Target, a carboxypeptidase regulatory-like domain-containing protein from unclassified Acidobacteriota: MFSQPRPLLGQARPLLAQARNDPYVRYPAPPKSQAAIKNLVGEVVSSQGAKLAQAVVHLKDKKTLEVKTRIADAEGKYVFKGLDRDADYEVHAEYQGASSPNKNVSHFDDRDEIYLVLEIPSK

Starting nanobody (VHH), numbered sequentially along the chain: QVQLVESGGGLVQAGGSLRLSCVVSGSIFNLHRMGWYRQAPGKQRELVAAIDIGGNTYYVDSVKGRFTISKDNAKKTVYLQMNSLKPEDTADYFCNLRLRGRYYLTVWGQGTQVTVSS

Structure prediction before any mutation:
């Protein structure tokens, strides 16, 4: 009995399926580190480009209306890990009573890590 | 193996137009989405436009009304029509494919440079 060779039946099969002189079915190996990961990272900045530590970043799931928050670090950076790939989000920052415009994180964006700069307008 | 080749980039004056093409070669299985991304010097890559298998489209706000994504299934080609180009649109433009299923596989092209002079 052969394991599968170069490759398989007319139906989809895992690489470990029974294959030999079957028709070649090519399955790219999944990236081990990238399966199902979606993260949002970025910075909060002033209108002059200064990094705004302690800014509060709000991530809203547009379907469930759940809001998650993060506080920007000393370099103005924020991270939200484990986003739902099928969800749409809205993100903005607040700093000293001012708010950034909302930005969208669309389910159409297939990147594993999305980088967004949130700008707090001058007052 | 699936490969993507972008073309149609170049130098253009502000207000001009370019049409990018992305030709897909190889076998495609469980195609979910195709998209255009761009990366300006010193910046992270960002989504510009996407089209799913059902023909639904998405555009980032900065390009709405100026850029149009489309596909030709017979030619296995995705297009990005870019009108009213601005210097801010200067970037490397990358096509990608997303396959759906137990493997969330994304395939990227090598990119094509777009430079918009003022």
């Amino acid at each position: 009995m052969f394991s599968q060779p170069r490759p398989l039946l007319g139906q989809a099969r895992p690489l470990l399926a029974q294959a030999r002189n079957d028709p070649y079915v090519r399955y790219p190996a999944p990236p081990k580190s990238q399966a199902a990961i979606k993260n949002l990272v970025g910075e909060v900045v002033s209108s002059q480009g200064a990094k705004l530590a302690q800014a509060v970043v709000h991530l809203k799931d547009k379907k469930t209306l759940e809001v998650k928050t993060r506080i920007a670090d000393a370099e103005g950076k924020y991270v939200f890990k484990g986003l739902d790939r099928d969800a749409d989000y809205e993100v903005h920052a607040e700093y000293q009573g001012a708010s950034s415009p909302n930005k969208n994180v669309s389910h159409f964006d297939d990147r594993d890590e999305i980088y967004l700069v949130l700008e707090i307008p001058s007052k | 193996q699936v490969q993507l080749v972008e073309s149609g980039g170049g130098l253009v004056q502000a207000g001009g137009s370019l049409r990018l093409s992305c030709v897909v070669s190889g076998s495609i299985f469980n195609l979910h989405r195709m998209g255009w991304y761009r990366q300006a010097p010193g910046k992270q890559r960002e989504l510009v436009a996407a089209i799913d298998i059902g023909g639904n489209t998405y555009y980032v706000d900065s390009v709405k009304g100026r850029f149009t994504i489309s596909k030709d299934n017979a030619k296995k080609t995705v297009y990005l029509q870019m009108n009213s180009l601005k210097p801010e649109d200067t970037a490397d433009y990358f096509c990608n494919l997303r396959l759906r299923g137990r493997y969330y596989l994304t395939v990227w092209g090598q990119g094509t440079q777009v430079t918009v002079s003022s």

All structures were predicted, and every outcome came from comparing modelled interfaces rather than from measurement.

## Variant 1: R33→Y

The swap R33→Y in the binder's CDR1 was predicted to weaken binding greatly, so the starting design remained the parent sequence. R33 had formed a salt bridge with target D110, hydrogen-bonded to the backbone of target H107 and rested against target F108. Tyrosine cannot supply that charge pairing, which may have mattered here, but the variant could not be placed reliably enough to read its contacts.

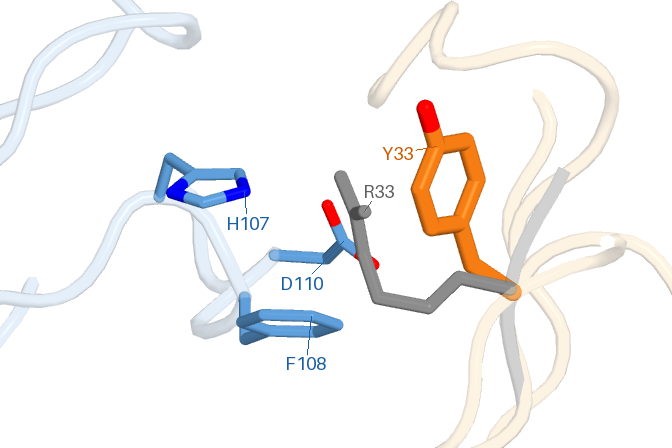
R33→Y on the parent's pose, with the old side chain gray, the new one orange and target H107, F108 and D110 blue. The close-ups each come from a single predicted structure, whose polar contacts are dashed; some don't hold up in repeat predictions, and the text doesn't count them.

## Variant 2: R98→K and R100→H

With R98→K and R100→H in CDR3, the binder underperformed the parent sequence in silico. R98 had hydrogen-bonded to the backbone of target D110 while lying near the like charge of target R85, and R100 had only grazed target D86. Both swaps removed an arginine's broad hydrogen-bonding head, but no dependable binding geometry emerged to show which loss mattered.

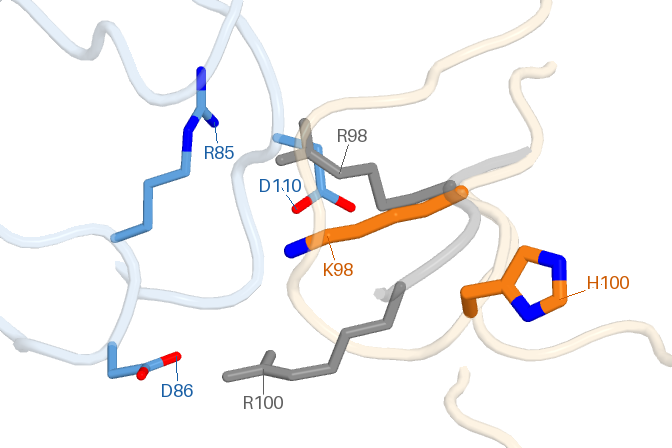
R98→K and R100→H overlaid on the parent's pose, with target R85, D86 and D110.

## Variant 3: F29→L and A50→P

Pairing F29→L in CDR1 with A50→P in CDR2 was predicted to be damaging. Binder F29 had made no lasting contact, whereas A50 had sat against target F108. Proline restricts the backbone and lacks an amide hydrogen, so it may have distorted the surface that received this ring. The variant's placement was uncertain, however, and neither swap was tested alone.

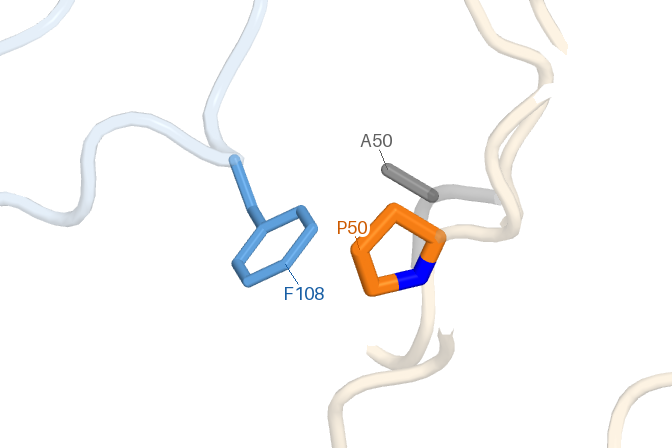
A50→P beside target F108.

## Variant 4: A50→P, R100→E and T106→S

Combining A50→P in CDR2 with R100→E and T106→S in CDR3 was predicted to destabilize the complex severely. Besides altering the contact with target F108 again, it changed binder residues that had brushed target D86 (R100) and D110 (T106). A glutamate near D86 could have added charge repulsion, though without a credible structure the loss could not be pinned on any one swap.

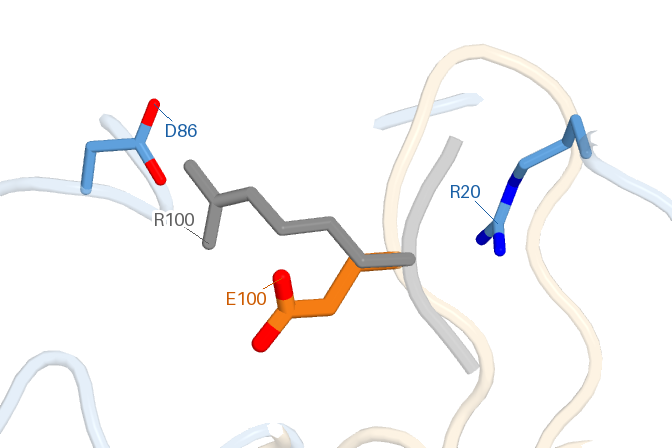
R100→E with target R20 and D86.

## Variant 5: D52→I, N56→L and Y103→I

A variant carrying D52→I and N56→L in CDR2 and Y103→I in CDR3 was predicted to bind worse than the parent sequence. Binder D52 had lain against target F108, N56 had skimmed the same residue, and Y103 had just reached target P30. Hydrophobic side chains might seem natural neighbours for phenylalanine, but this set yielded no well-defined complex. Their branched shapes may have fitted poorly.

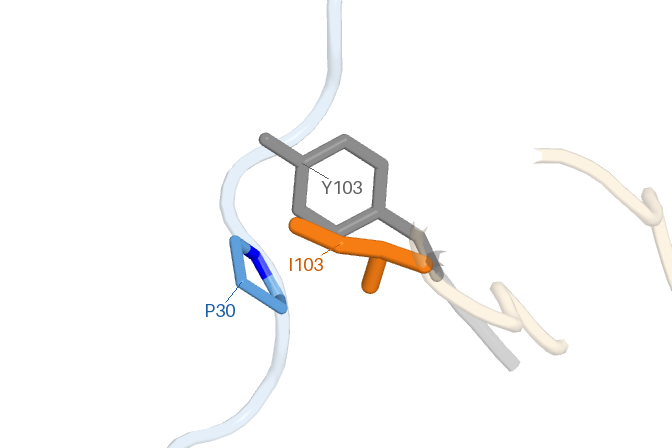
Y103→I superimposed on the parent's pose, near target P30.

## Variant 6: D52→G

The single CDR2 swap D52→G underperformed in silico. It removed a binder side chain that had touched target F108, and the resulting orientation was uncertain. Lost packing or a looser loop could explain this. Together with variant 5, it suggested that aspartate's size or polarity suited this position better than either a gap or a hydrophobic branch.

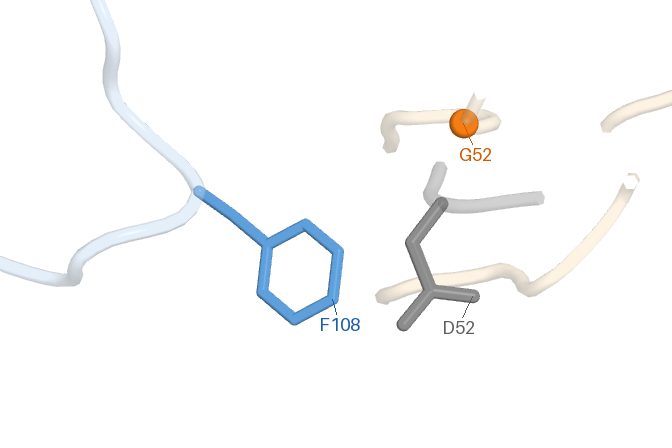
D52→G next to target F108.

## Variant 7: R98→K

On its own, R98→K in CDR3 was predicted to weaken binding, so the loss in variant 2 need not have involved R100→H. Lysine kept a positive charge at a position close to target R85, and may have been less able than arginine to reach the backbone of target D110. The prediction was too uncertain to confirm this.

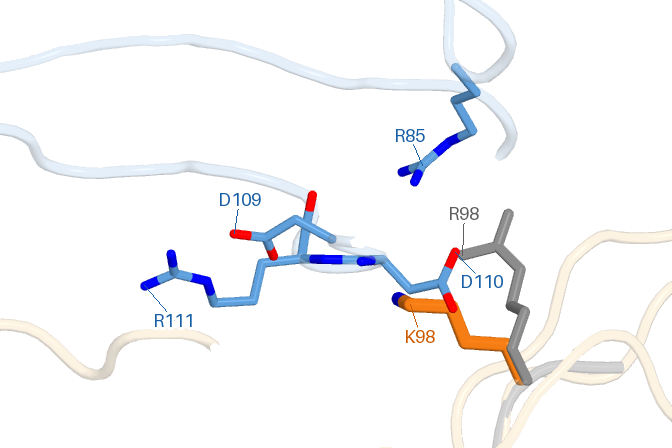
R98→K laid onto the parent's pose, with target R85, D109, D110 and R111.

## Variant 8: R98→T

The swap R98→T in CDR3 was predicted to strengthen binding greatly, and this variant became the parent sequence. The binder shifted, and T98 nestled against target D110 and hydrogen-bonded to it. A short, neutral side chain probably relieved repulsion from target R85, which both arginine and lysine would have felt, while still offering the aspartate a polar partner.

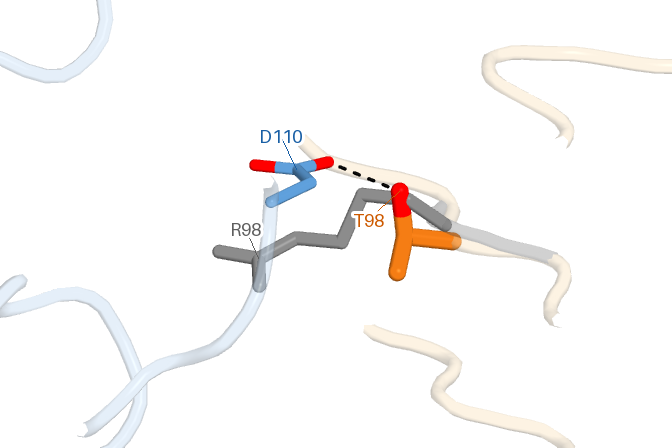
R98→T beside target D110, with the old binder laid onto the new pose.

## Variant 9: R33→Y with T98 in place

Repeated in the new parent sequence, the CDR1 swap R33→Y was predicted to be highly damaging. Binder R33 had no longer formed a salt bridge with target D110, but had still leaned on it and hydrogen-bonded to the backbone of target H107. Loss of the salt bridge therefore could not fully explain tyrosine's cost, and the variant gave no trustworthy geometry to inspect.

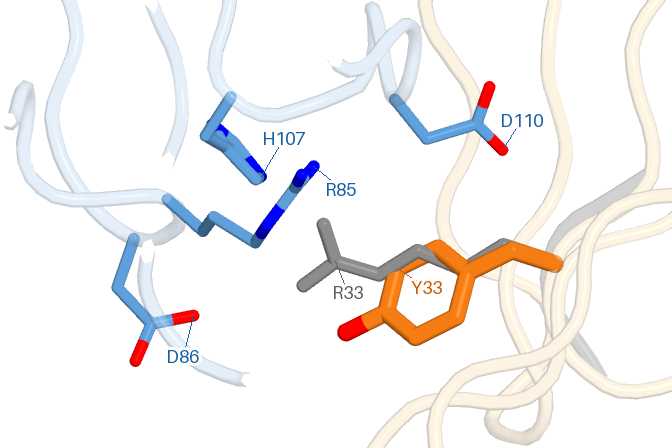
R33→Y among target R85, D86, H107 and D110.

## Variant 10: R33→Y and T106→N

Together, R33→Y in CDR1 and T106→N in CDR3 underperformed the parent sequence by a wide margin in silico. Binder T106 had lacked a persistent contact, and the variant's position on the target was unresolved. Whatever hydrogen bonds asparagine could offer, they apparently did not offset replacing R33 beside target H107 and D110.

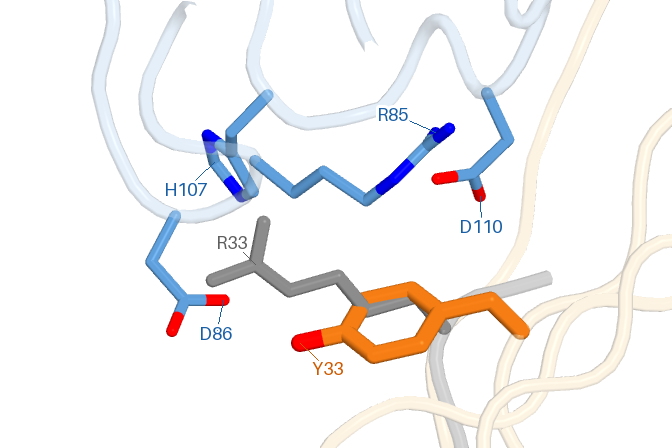
The R33→Y swap of this pair, with target R85, D86, H107 and D110.

## Variant 11: R33→L and Y103→M

With R33→L in CDR1 and Y103→M in CDR3, the nanobody was predicted to bind far worse. Its Y103 had not been engaging the target consistently, which made position 33 the likelier cause. Leucine's side chain cannot replace arginine's hydrogen bond to the backbone of target H107. This remained an inference, since the swaps came together and produced no reliable arrangement.

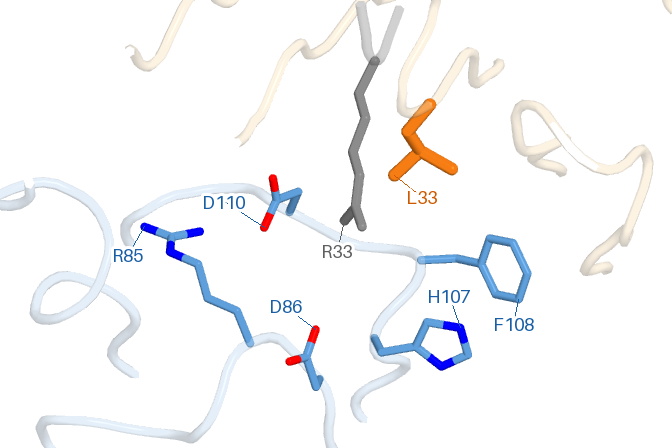
R33→L with target R85, D86, H107, F108 and D110.

## Variant 12: R33→Y, Y104→H and T106→N

The combination of R33→Y in CDR1 with Y104→H and T106→N in CDR3 outperformed the parent sequence in silico, and all three swaps were carried forward. Binder Y104 had rested on target P30 and A36. In a shifted pose, H104 instead hydrogen-bonded to target R85, D110 and D112, as well as to the D110 backbone. Binder N106 also bonded to that backbone, and Y33 lay against target H107, F108 and D110. Elsewhere, binder R100 gained contact with target R85, while T98 lost its hydrogen bond to target D110.

Only Y104→H separated this variant from variant 10, so histidine made the difference in this background. Its compact ring can both donate and accept hydrogen bonds, which plausibly suited a patch of mixed charge. Whether Y33 and N106 helped in turn was not established.

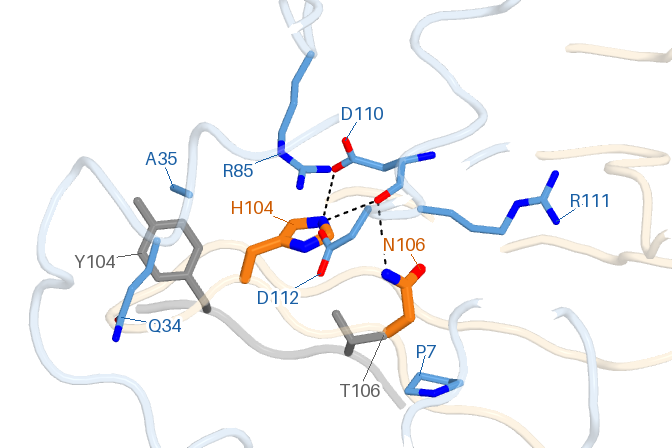
Y104→H and T106→N with target residues including A35, R85, D110 and D112.

## Variant 13: F29→S, Y33→K and L105→E

The swaps F29→S and Y33→K in CDR1, with L105→E in CDR3, were predicted to be tolerated, leaving performance about level and the parent sequence unchanged. The binder moved, and K33 formed a salt bridge with target D110 and a hydrogen bond to the backbone of target H107. Meanwhile, target Y27 lost its packing with binder F29 and its faint contact with L105. These gains and losses may have cancelled.

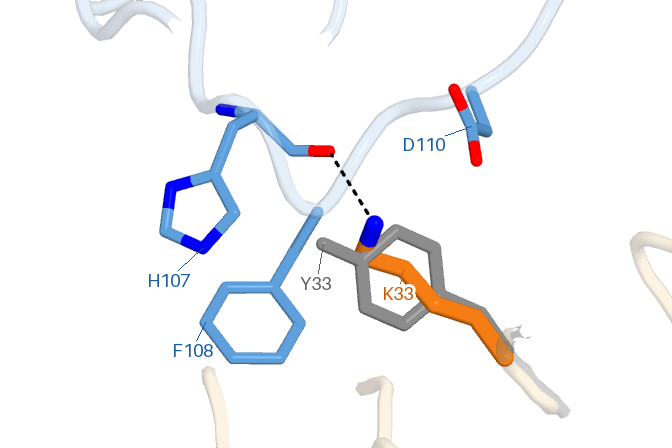
Y33→K with target H107, F108 and D110, the old binder overlaid on the new pose.

## Variant 14: I28→V

The CDR1 swap I28→V was predicted to destabilize the complex greatly. Neither side chain held a steady contact with the target, so the contacts did not explain the result. The pose did shift, and trimming the isoleucine may have changed how the loop was supported within the nanobody.

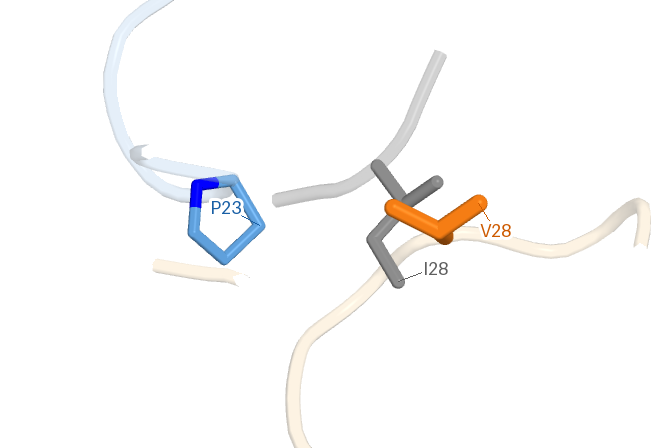
I28→V with target P23.

## Variant 15: F29→I and L105→R

Making F29→I in CDR1 and L105→R in CDR3 was predicted to be advantageous, and both entered the parent sequence. Binder F29 had pressed against target Y27 and L105 had grazed it, yet neither replacement made a stable contact. The binder repositioned, so the benefit may have been indirect, and it could not be assigned to either swap.

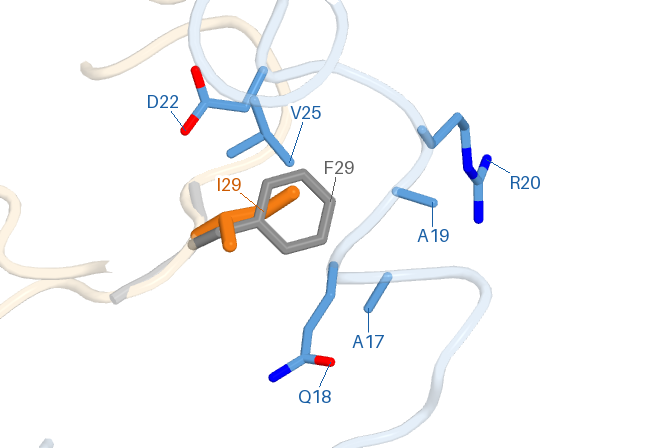
F29→I with target A17, Q18, A19, R20, D22 and V25, the old binder superimposed on the new pose.

## Variant 16: I29→V, Y103→F and R105→W

A variant with I29→V in CDR1 and Y103→F and R105→W in CDR3 was predicted to bind worse and was not kept. Binder Y103 had packed against target Y24, but in the altered pose F103 only skimmed target P30, P31 and S33. Binder W105 picked up target L9, and position 29 still had no regular partner. Losing the aromatic contact with Y24 may have outweighed the new packing, although the swaps were not separated.

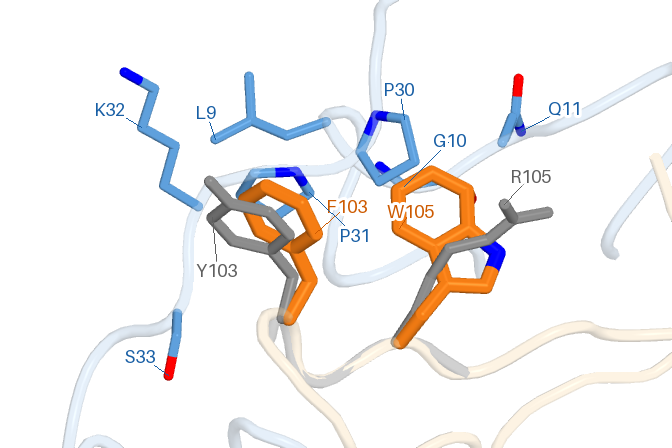
R105→W and Y103→F with target residues including L9, P30, P31 and S33, the old binder laid onto the new pose.

## The best design and what the target favored

Variant 15 was the best overall and was predicted to bind far better than the starting nanobody. It carried F29→I, R33→Y, R98→T, Y104→H, L105→R and T106→N.

Its sequence: QVQLVESGGGLVQAGGSLRLSCVVSGSIINLHYMGWYRQAPGKQRELVAAIDIGGNTYYVDSVKGRFTISKDNAKKTVYLQMNSLKPEDTADYFCNLTLRGRYHRNVWGQGTQVTVSS

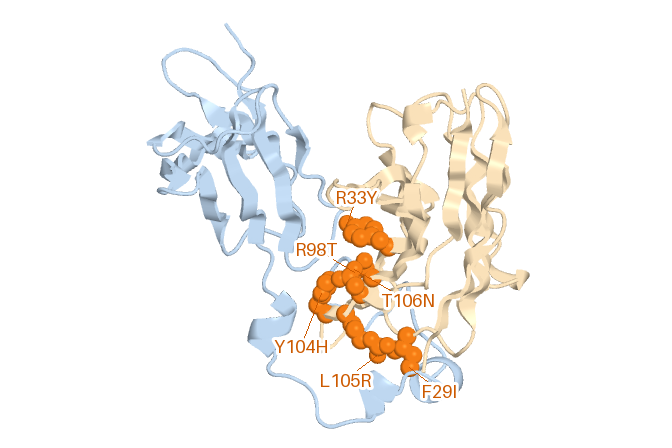
The whole final complex, with the target pale blue, the binder pale orange and side chains that differ from the start as orange spheres.

The confidently modelled final interface centred on the target loop from S106 to D112, together with target R85 and D86. Binder Y33, L47, A50, D52 and Y58 surrounded target F108. In the binder's framework, Y37 hydrogen-bonded to target D109, W108 and the R45 backbone held target R111, and Q44 met target Y115. These framework contacts were present at both start and finish but were never varied.

Around target D110, the predictions favored compact polar side chains: a small neutral residue such as threonine at binder position 98, and histidine at 104, accompanied by N106. They also supported keeping binder R100, which ended in salt bridges with target D86 and D110, and Y103 against target Y24, though neither was tested alone. Position 33 depended on context. Arginine was preferred until H104 was present, after which designs with tyrosine or lysine were both accepted. Binder I29 and R105 were favored as a pair, without steady contacts of their own.

The predictions disfavored a positive charge at binder position 98, glycine at 52 and valine at 28, even though the last made no steady target contact. On the weaker evidence of combined swaps, they also argued against proline at 50, glutamate at 100 and hydrophobic replacements at 33, 52 and 56.